Tuning an antibody Fv against SdhE

The target is the FAD assembly factor SdhE from Hyphomonas: MDARRRKLKFRAWRRGFREMDLLMGSFADQHLDTYDETELDQFEALLNLPDWEVYAWLVGQADVSDDQRSPVLDQLIAFKYAAQAG

The starting antibody Fv is: VH: EVQLVQSGAEVKKPGSSVKVSCKASGGNFIRDDFSWVRQAPGQGLEWMGVIEPFLGATNYAQKFQGRVTITADESTSTAYMELSSLRSEDTAVYYCARLVYNRDYPRHTYWGQGTLVTVSS VL: NFMLTQPHSVSESPGKTVTISCTRSSGSIIFNYVQWYQQRPGSAPTTVIYENTKRPSGVPDRFSGSIDSSSNSASLTISGLKTEDEADYYCQSALSNIKIYVFGGGTKLTVL

Here is the predicted structure of the unmutated complex.
């Protein structure tokens, strides 16, 4: 596992509140090893956003703005709903 | 166990620099965050900046940008804070504060004993 | 950036309960953990609450922390107040995405 993926996983587990730590961290552990550079860029962009903004998308409190939509965000939303169903 | 031991008190002249050390034990040094926080006499706690050794990243409070440098030396498990162009208002106790992320330890802040820096003409 | 506002001082009698507030000026308080630090005169701060509500080992259970999203605030509550609780108390939170840490102005607790 290269340094970029290790650092992104490190950041994903350190969001600063428990639900996002677990969600982002678990998602990163499951997906980052198979992502290409474009997908890693999309994930990193999500980590750079304020967590309240990303969380609002994940729980359906706000619609995803067109300029923030990405395939990785779609996968993260799907991951959240699958975790809640379990 | 987690312990933080800081270097001793210093007396400095205006215009000079000070470098305070913070020796960490326990936990995983490279994966923890190290902040520097100061307290002027009779005043509250003032955050100066942080280093994340694993990421090689620092961030400084705007007030100290350009005068503060925070570094970490993994080989000695020591964090450093250097403050330049000292003024009398920089007289304060300087604390290192470590946020431990190791899953085997409680994830809270541990504080060093403080280092008094006195700036007098 | 944001500010954390605390009352400058609070006082209460031994045996009673005191609550110290910590109000966040912008951004929701629920998205970054709040810590509470106790500082006795002449001593370094120590953590009494972390991750909003958790107590480190050795901190009595009469210390409790809470957050309230509607008022955008955190609270430190000390029940069964003792004279040794007389200290300064600071709340602390962050913007974790950019690693900015923010301290409240501090609250002097006097036990009369």

Numbering runs sequentially along each chain. Binder residues carry VH or VL, and unprefixed residues belong to SdhE. Every structure and outcome here is computed, with no experimental confirmation.

The site combines helices with a loop running from R14 to F17. At the start, VH F54 and VH L55 lie against a helical patch formed by R6, K7, F10 and R11, with VH R31 and VH Y101 near R14. VL Y33 follows G16, F17 and R18, while VL F31 meets F17, W52 and Y55. This design is our first reference, the best so far, on which each variant is built.

Q: How do VH R31G, VH L55M and VL F31I together compare with the reference?

A: They probably underperform it by a wide margin. The original residues touch F10 and R14, the helical patch, and the aromatic group around W52, respectively. The variant has no reliable placement on the target, and we cannot assign the loss to any one mutation.

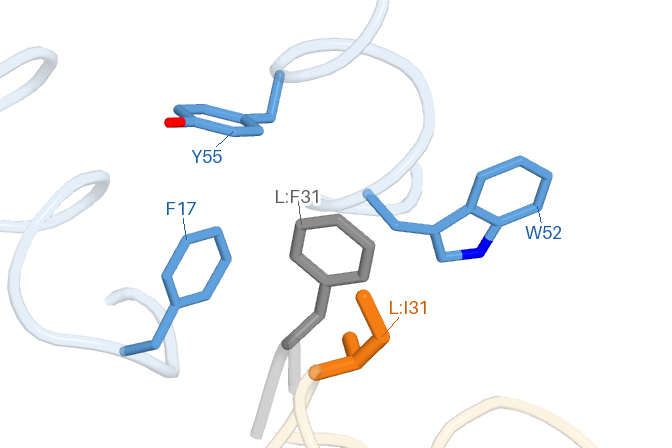
VL F31I is shown with the old side chain gray, the new one orange, and target F17, W52 and Y55 blue. In every panel, a dashed line is a polar contact in that particular model; the text follows the consensus of the predictions, so the two can differ.

Q: Where does VH R31K belong: stronger binder, weaker binder, or no change?

A: No change is predicted, so the reference stays. Lysine keeps arginine's packing against F10 and the backbone hydrogen bond to R14. The close approach of like charges at R14 disappears, without evident benefit.

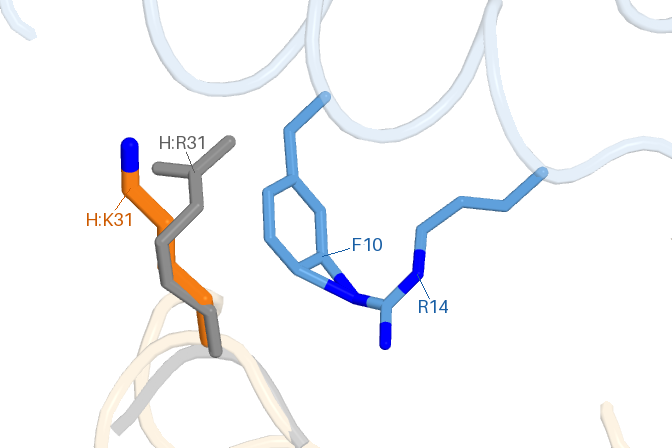
VH R31K is shown beside target F10 and R14.

Q: Before we order VH F54V, does it hurt binding?

A: Yes, predicted binding suffers badly. Phenylalanine rests against R6, K7 and F10, whereas the valine variant finds no dependable pose. A broad ring can cover both another aromatic and the hydrocarbon stems of basic side chains, and valine is probably too short for that.

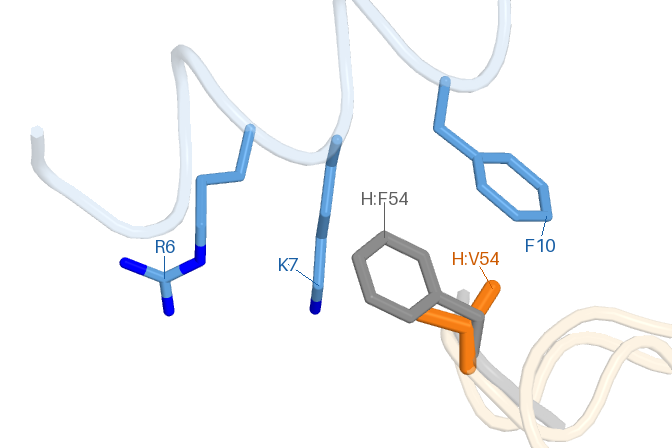
VH F54V is laid onto the earlier design's pose, beside target R6, K7 and F10.

Q: What verdict would you give VH F54I?

A: Unfavourable; computed binding goes down. Isoleucine is larger than valine and the setback is smaller, but the packing on R6, K7 and F10 again gives way to an uncertain placement. Hydrophobic character alone seems insufficient.

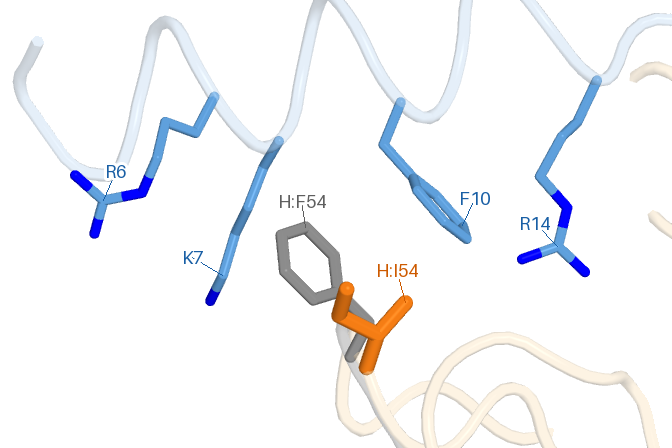
VH F54I appears with target R6, K7, F10 and R14.

Q: How does VH L55G fare against the reference?

A: It probably falls far short. Leucine nestles against K7, F10 and R11, and with glycine the complex is no longer confidently modelled. Removing the side chain presumably strips away packing that helps seat this loop on the helix.

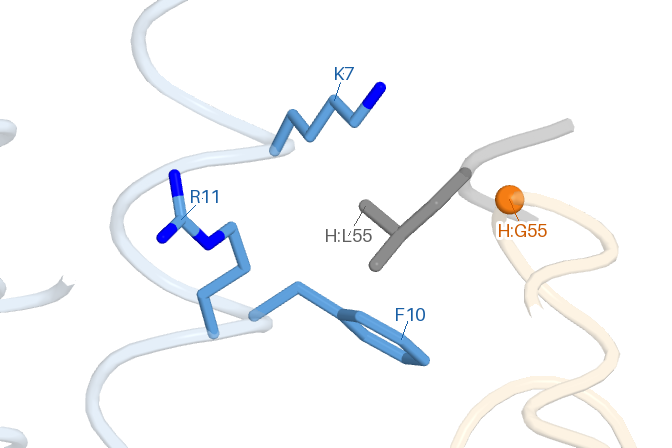
VH L55G is drawn with target K7, F10 and R11.

Q: Is VH R103V a stronger binder, a weaker one, or unchanged?

A: Unchanged, by prediction. Neither arginine nor valine holds a steady target contact here. The nearby salt bridge from VH R107 to D21 is lost, which suggests that it is dispensable in this setting. We keep the reference.

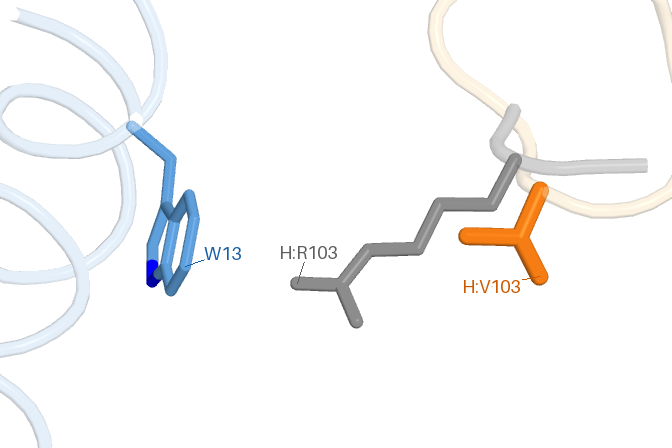
VH R103V is shown with target W13.

Q: Would VL S96Q hurt binding if we put it on the order sheet?

A: No, it is expected to be essentially neutral. Serine hydrogen-bonds to the backbone of R15, while glutamine packs against that residue instead. The exchange brings no clear advantage, and the starting design remains the reference.

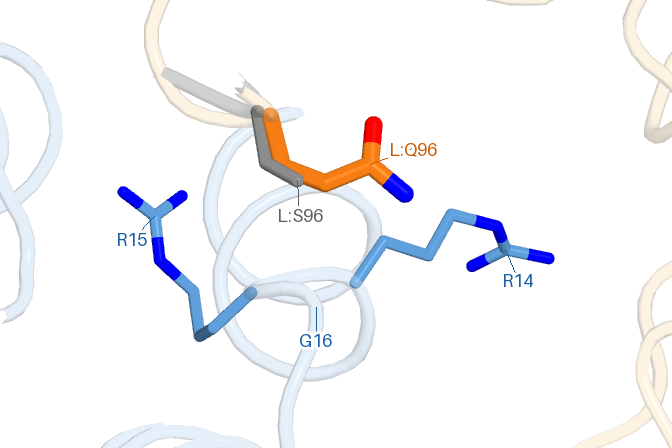
VL S96Q appears beside target R14, R15 and G16.

Q: What is your verdict on VL S96G?

A: Favourable; predicted binding goes up, and this becomes the reference. Glycine gives up the hydrogen bond to R15 and makes no lasting contact itself. However, its neighbour VL N97 gains hydrogen bonds to the backbones of L47 and L49, and VH R103 now packs against W13. Glycine's small size and backbone freedom may let the surrounding loops settle better.

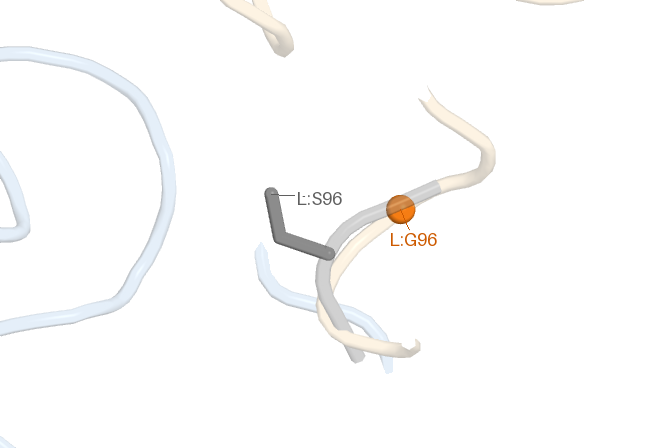
VL S96G is shown with the old binder laid onto the new pose and no target residue close enough to draw.

Q: How does VH R31Y compare with this new reference?

A: It probably matches it, and is not kept. Tyrosine still touches F10, but both the backbone hydrogen bond and the like-charge encounter with R14 disappear. Those changes may offset each other, or both may matter little.

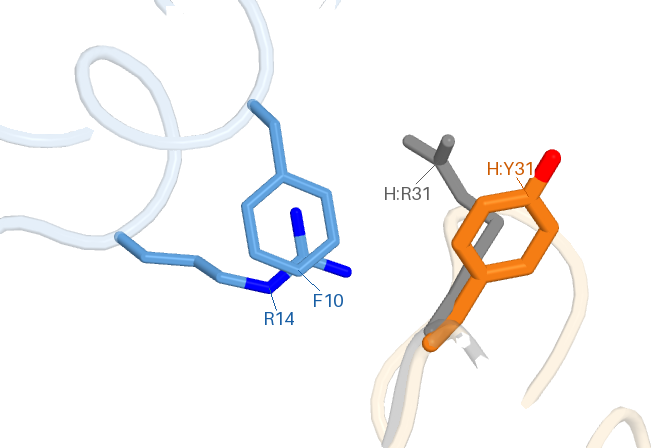
VH R31Y is drawn beside target F10 and R14.

Q: Which bin takes VH L55D: stronger, weaker, or no change?

A: Much weaker, in the prediction. Leucine's contacts with K7, F10 and R11 give way to an unreliable pose. An acid might seem suited to these basic neighbours, but the position apparently needs nonpolar bulk, which neither aspartate nor glycine supplies.

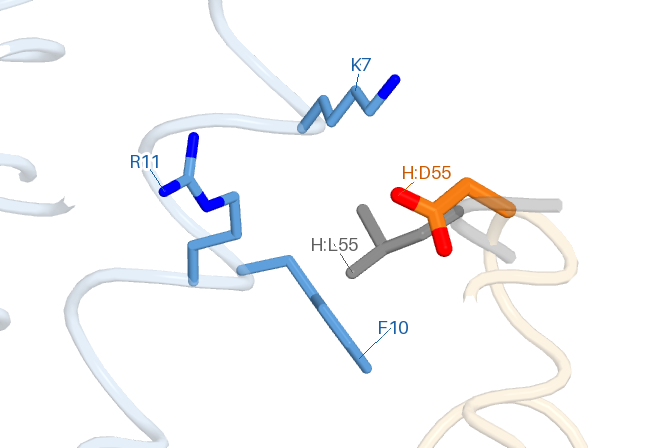
VH L55D appears with target K7, F10 and R11.

Q: Before VL T53D goes on order, does it hurt binding?

A: No, it is predicted to help, and it joins VL S96G in the reference. Threonine has no consistent target contact, whereas aspartate forms a salt bridge with R18. VL E51 also gains a backbone hydrogen bond to R18, while VH R31 loses its own to R14. Here an acid probably pays because it adds a charge pair without displacing any packing.

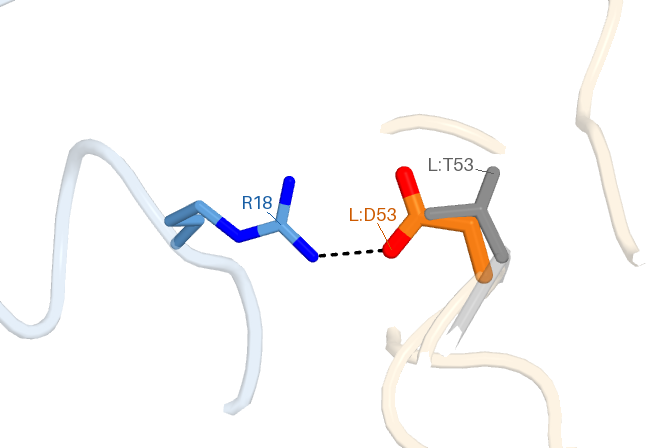
VL T53D is shown beside target R18.

Q: What verdict does VH R31E earn?

A: Neutral; modelled binding is flat, and the reference stands. Glutamate retains the contact with F10 and removes the positive charge near R14, but forms no salt bridge with it. Reversing a charge does not guarantee a useful pairing.

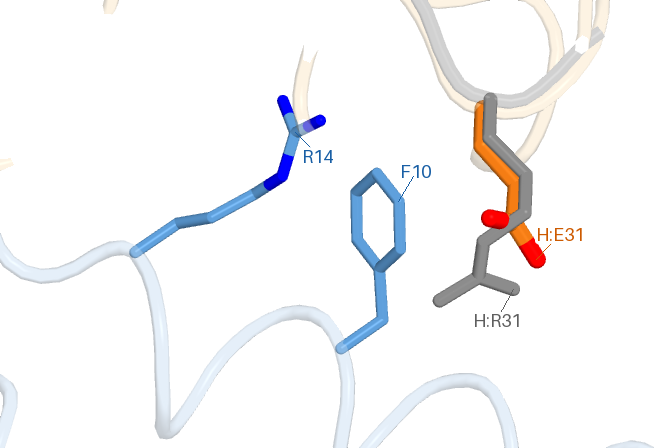
VH R31E is drawn with target F10 and R14.

Q: How does VH E52I measure up to the reference?

A: It probably performs about the same. Glutamate only grazes F10, while isoleucine packs against it, and VH R103 gains a salt bridge with D29. These contacts do not explain the flat result, and the mutation is left behind.

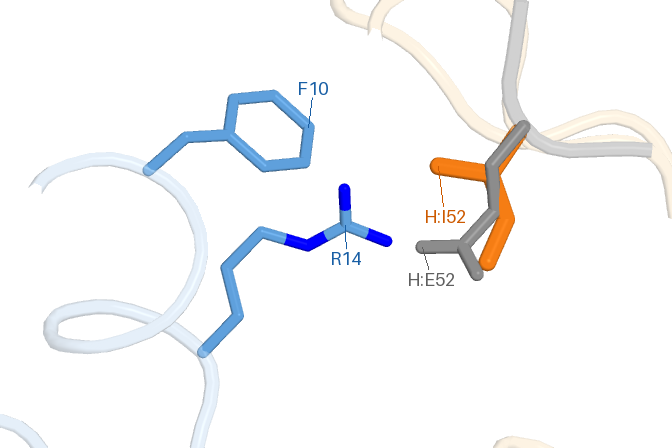
VH E52I appears beside target F10 and R14.

Q: Would you sort VL Y33A as stronger, weaker, or no change?

A: No change is expected. Tyrosine lies along G16, F17, R18 and D21 and hydrogen-bonds to D21 and the R18 backbone. Alanine retains only the backbone-to-backbone hydrogen bond with G16, and VL E51 and VL D53 also let go of R18. Meanwhile, VH R103 gains a backbone hydrogen bond to R14, and VH D104 packs against W13 and forms a salt bridge with R14. These VH gains may compensate for the VL losses. The reference keeps its tyrosine.

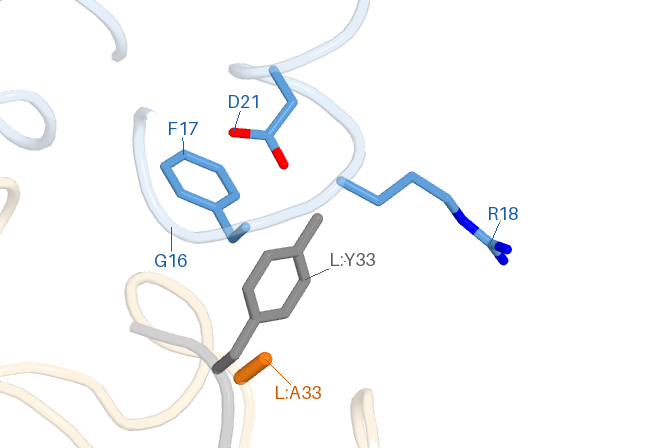
VL Y33A is shown with target G16, F17, R18 and D21.

Q: If we order VH R107S, VL Y33G and VL D53E together, does binding suffer?

A: Yes, predicted binding suffers. VH S107 lacks the salt bridge to D21, VL G33 keeps only the backbone bond with G16, and VL E53 fails to pair with R18 despite retaining the charge. VL E51 also loses its bond to R18, and VL N97 its packing against D51. New backbone hydrogen bonds, from VH R31 to R14 and VL N97 to N48, apparently cannot compensate. The cumulative loss around R18 and D21 is a plausible cause, though no single mutation can be blamed.

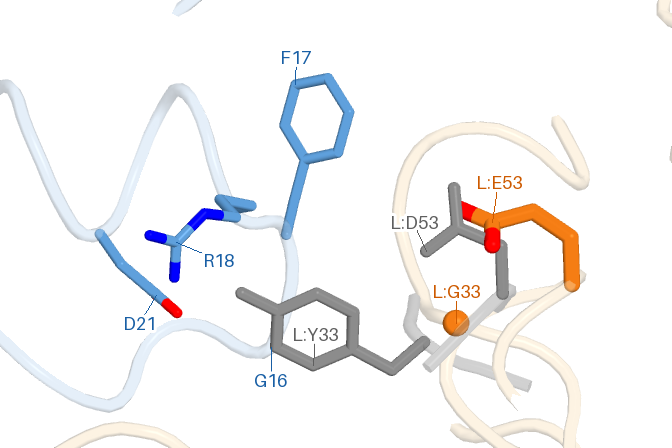
VL Y33G and VL D53E appear with target G16, F17, R18 and D21.

Q: What verdict would you pass on VH F54L?

A: Strongly unfavourable; computed binding drops sharply. Leucine still reaches F10 but loses phenylalanine's contacts with R6 and K7. Taken with valine and isoleucine, this suggests that the flat ring spans the patch in a way these branched side chains cannot.

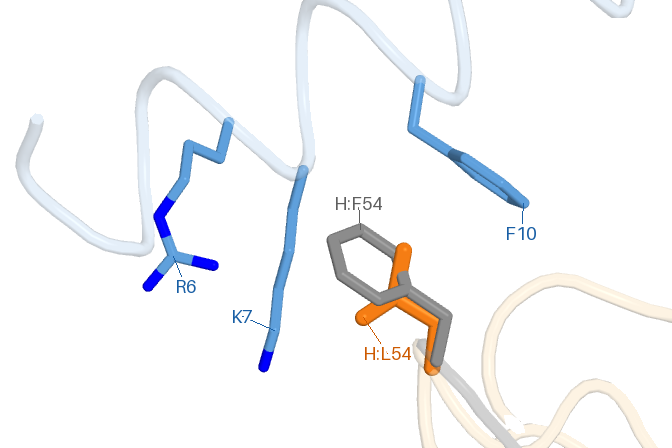
VH F54L is drawn beside target R6, K7 and F10.

Q: How do VH R31E, VH G56E and VL K54E together compare with the reference?

A: They probably outperform it, and all are carried forward. VH E31 keeps the F10 contact while removing the like charge near R14. VH E56 brushes K7, where glycine has no steady contact. VL E54 replaces a positive charge near R18 with a salt bridge to it. That switch is an attractive explanation, especially as VH R31E alone is neutral, but no variant isolates it, so the credit belongs to the combination.

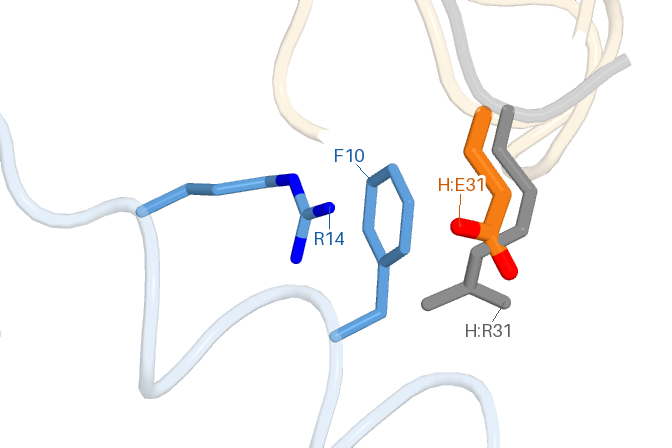
VH R31E is shown beside target F10 and R14.

The best design overall carries VH R31E, VH G56E, VL T53D, VL K54E and VL S96G. Its interface is confidently modelled, and it is predicted to bind far better than the start.

Its sequence is: VH: EVQLVQSGAEVKKPGSSVKVSCKASGGNFIEDDFSWVRQAPGQGLEWMGVIEPFLEATNYAQKFQGRVTITADESTSTAYMELSSLRSEDTAVYYCARLVYNRDYPRHTYWGQGTLVTVSS VL: NFMLTQPHSVSESPGKTVTISCTRSSGSIIFNYVQWYQQRPGSAPTTVIYENDERPSGVPDRFSGSIDSSSNSASLTISGLKTEDEADYYCQSALGNIKIYVFGGGTKLTVL

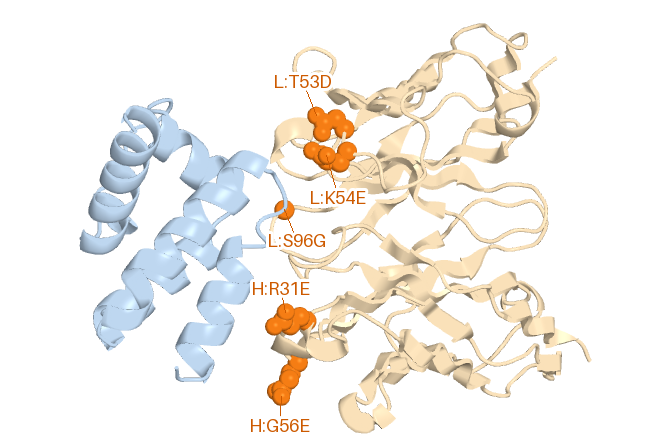
The whole final complex shows the target in pale blue, the binder in pale orange, and side chains that differ from the start as orange spheres.

So what does SdhE want from a binder? On the helix around F10, the predictions favour an aromatic ring at VH F54 and nonpolar bulk at VH L55. Around R18 they favour acids, with VL D53 and VL E54 both forming salt bridges. They also favour glycine at VL 96, beside VL N97 and its bonds to the target backbone.

VL F31, VH Y101 and VH R103 supply further modelled packing, although its importance is not isolated. VL Y33 makes extensive contacts yet tolerates alanine, and VH 31 accepts basic, acidic and aromatic side chains that all reach F10. The predictions discourage swapping the VH F54 ring for a branched aliphatic group, putting glycine or aspartate at VH 55, and stripping several contacts around R18 and D21 at once. On this basic surface, they favour adding negative charge where it finds a partner and leaves the hydrophobic packing intact.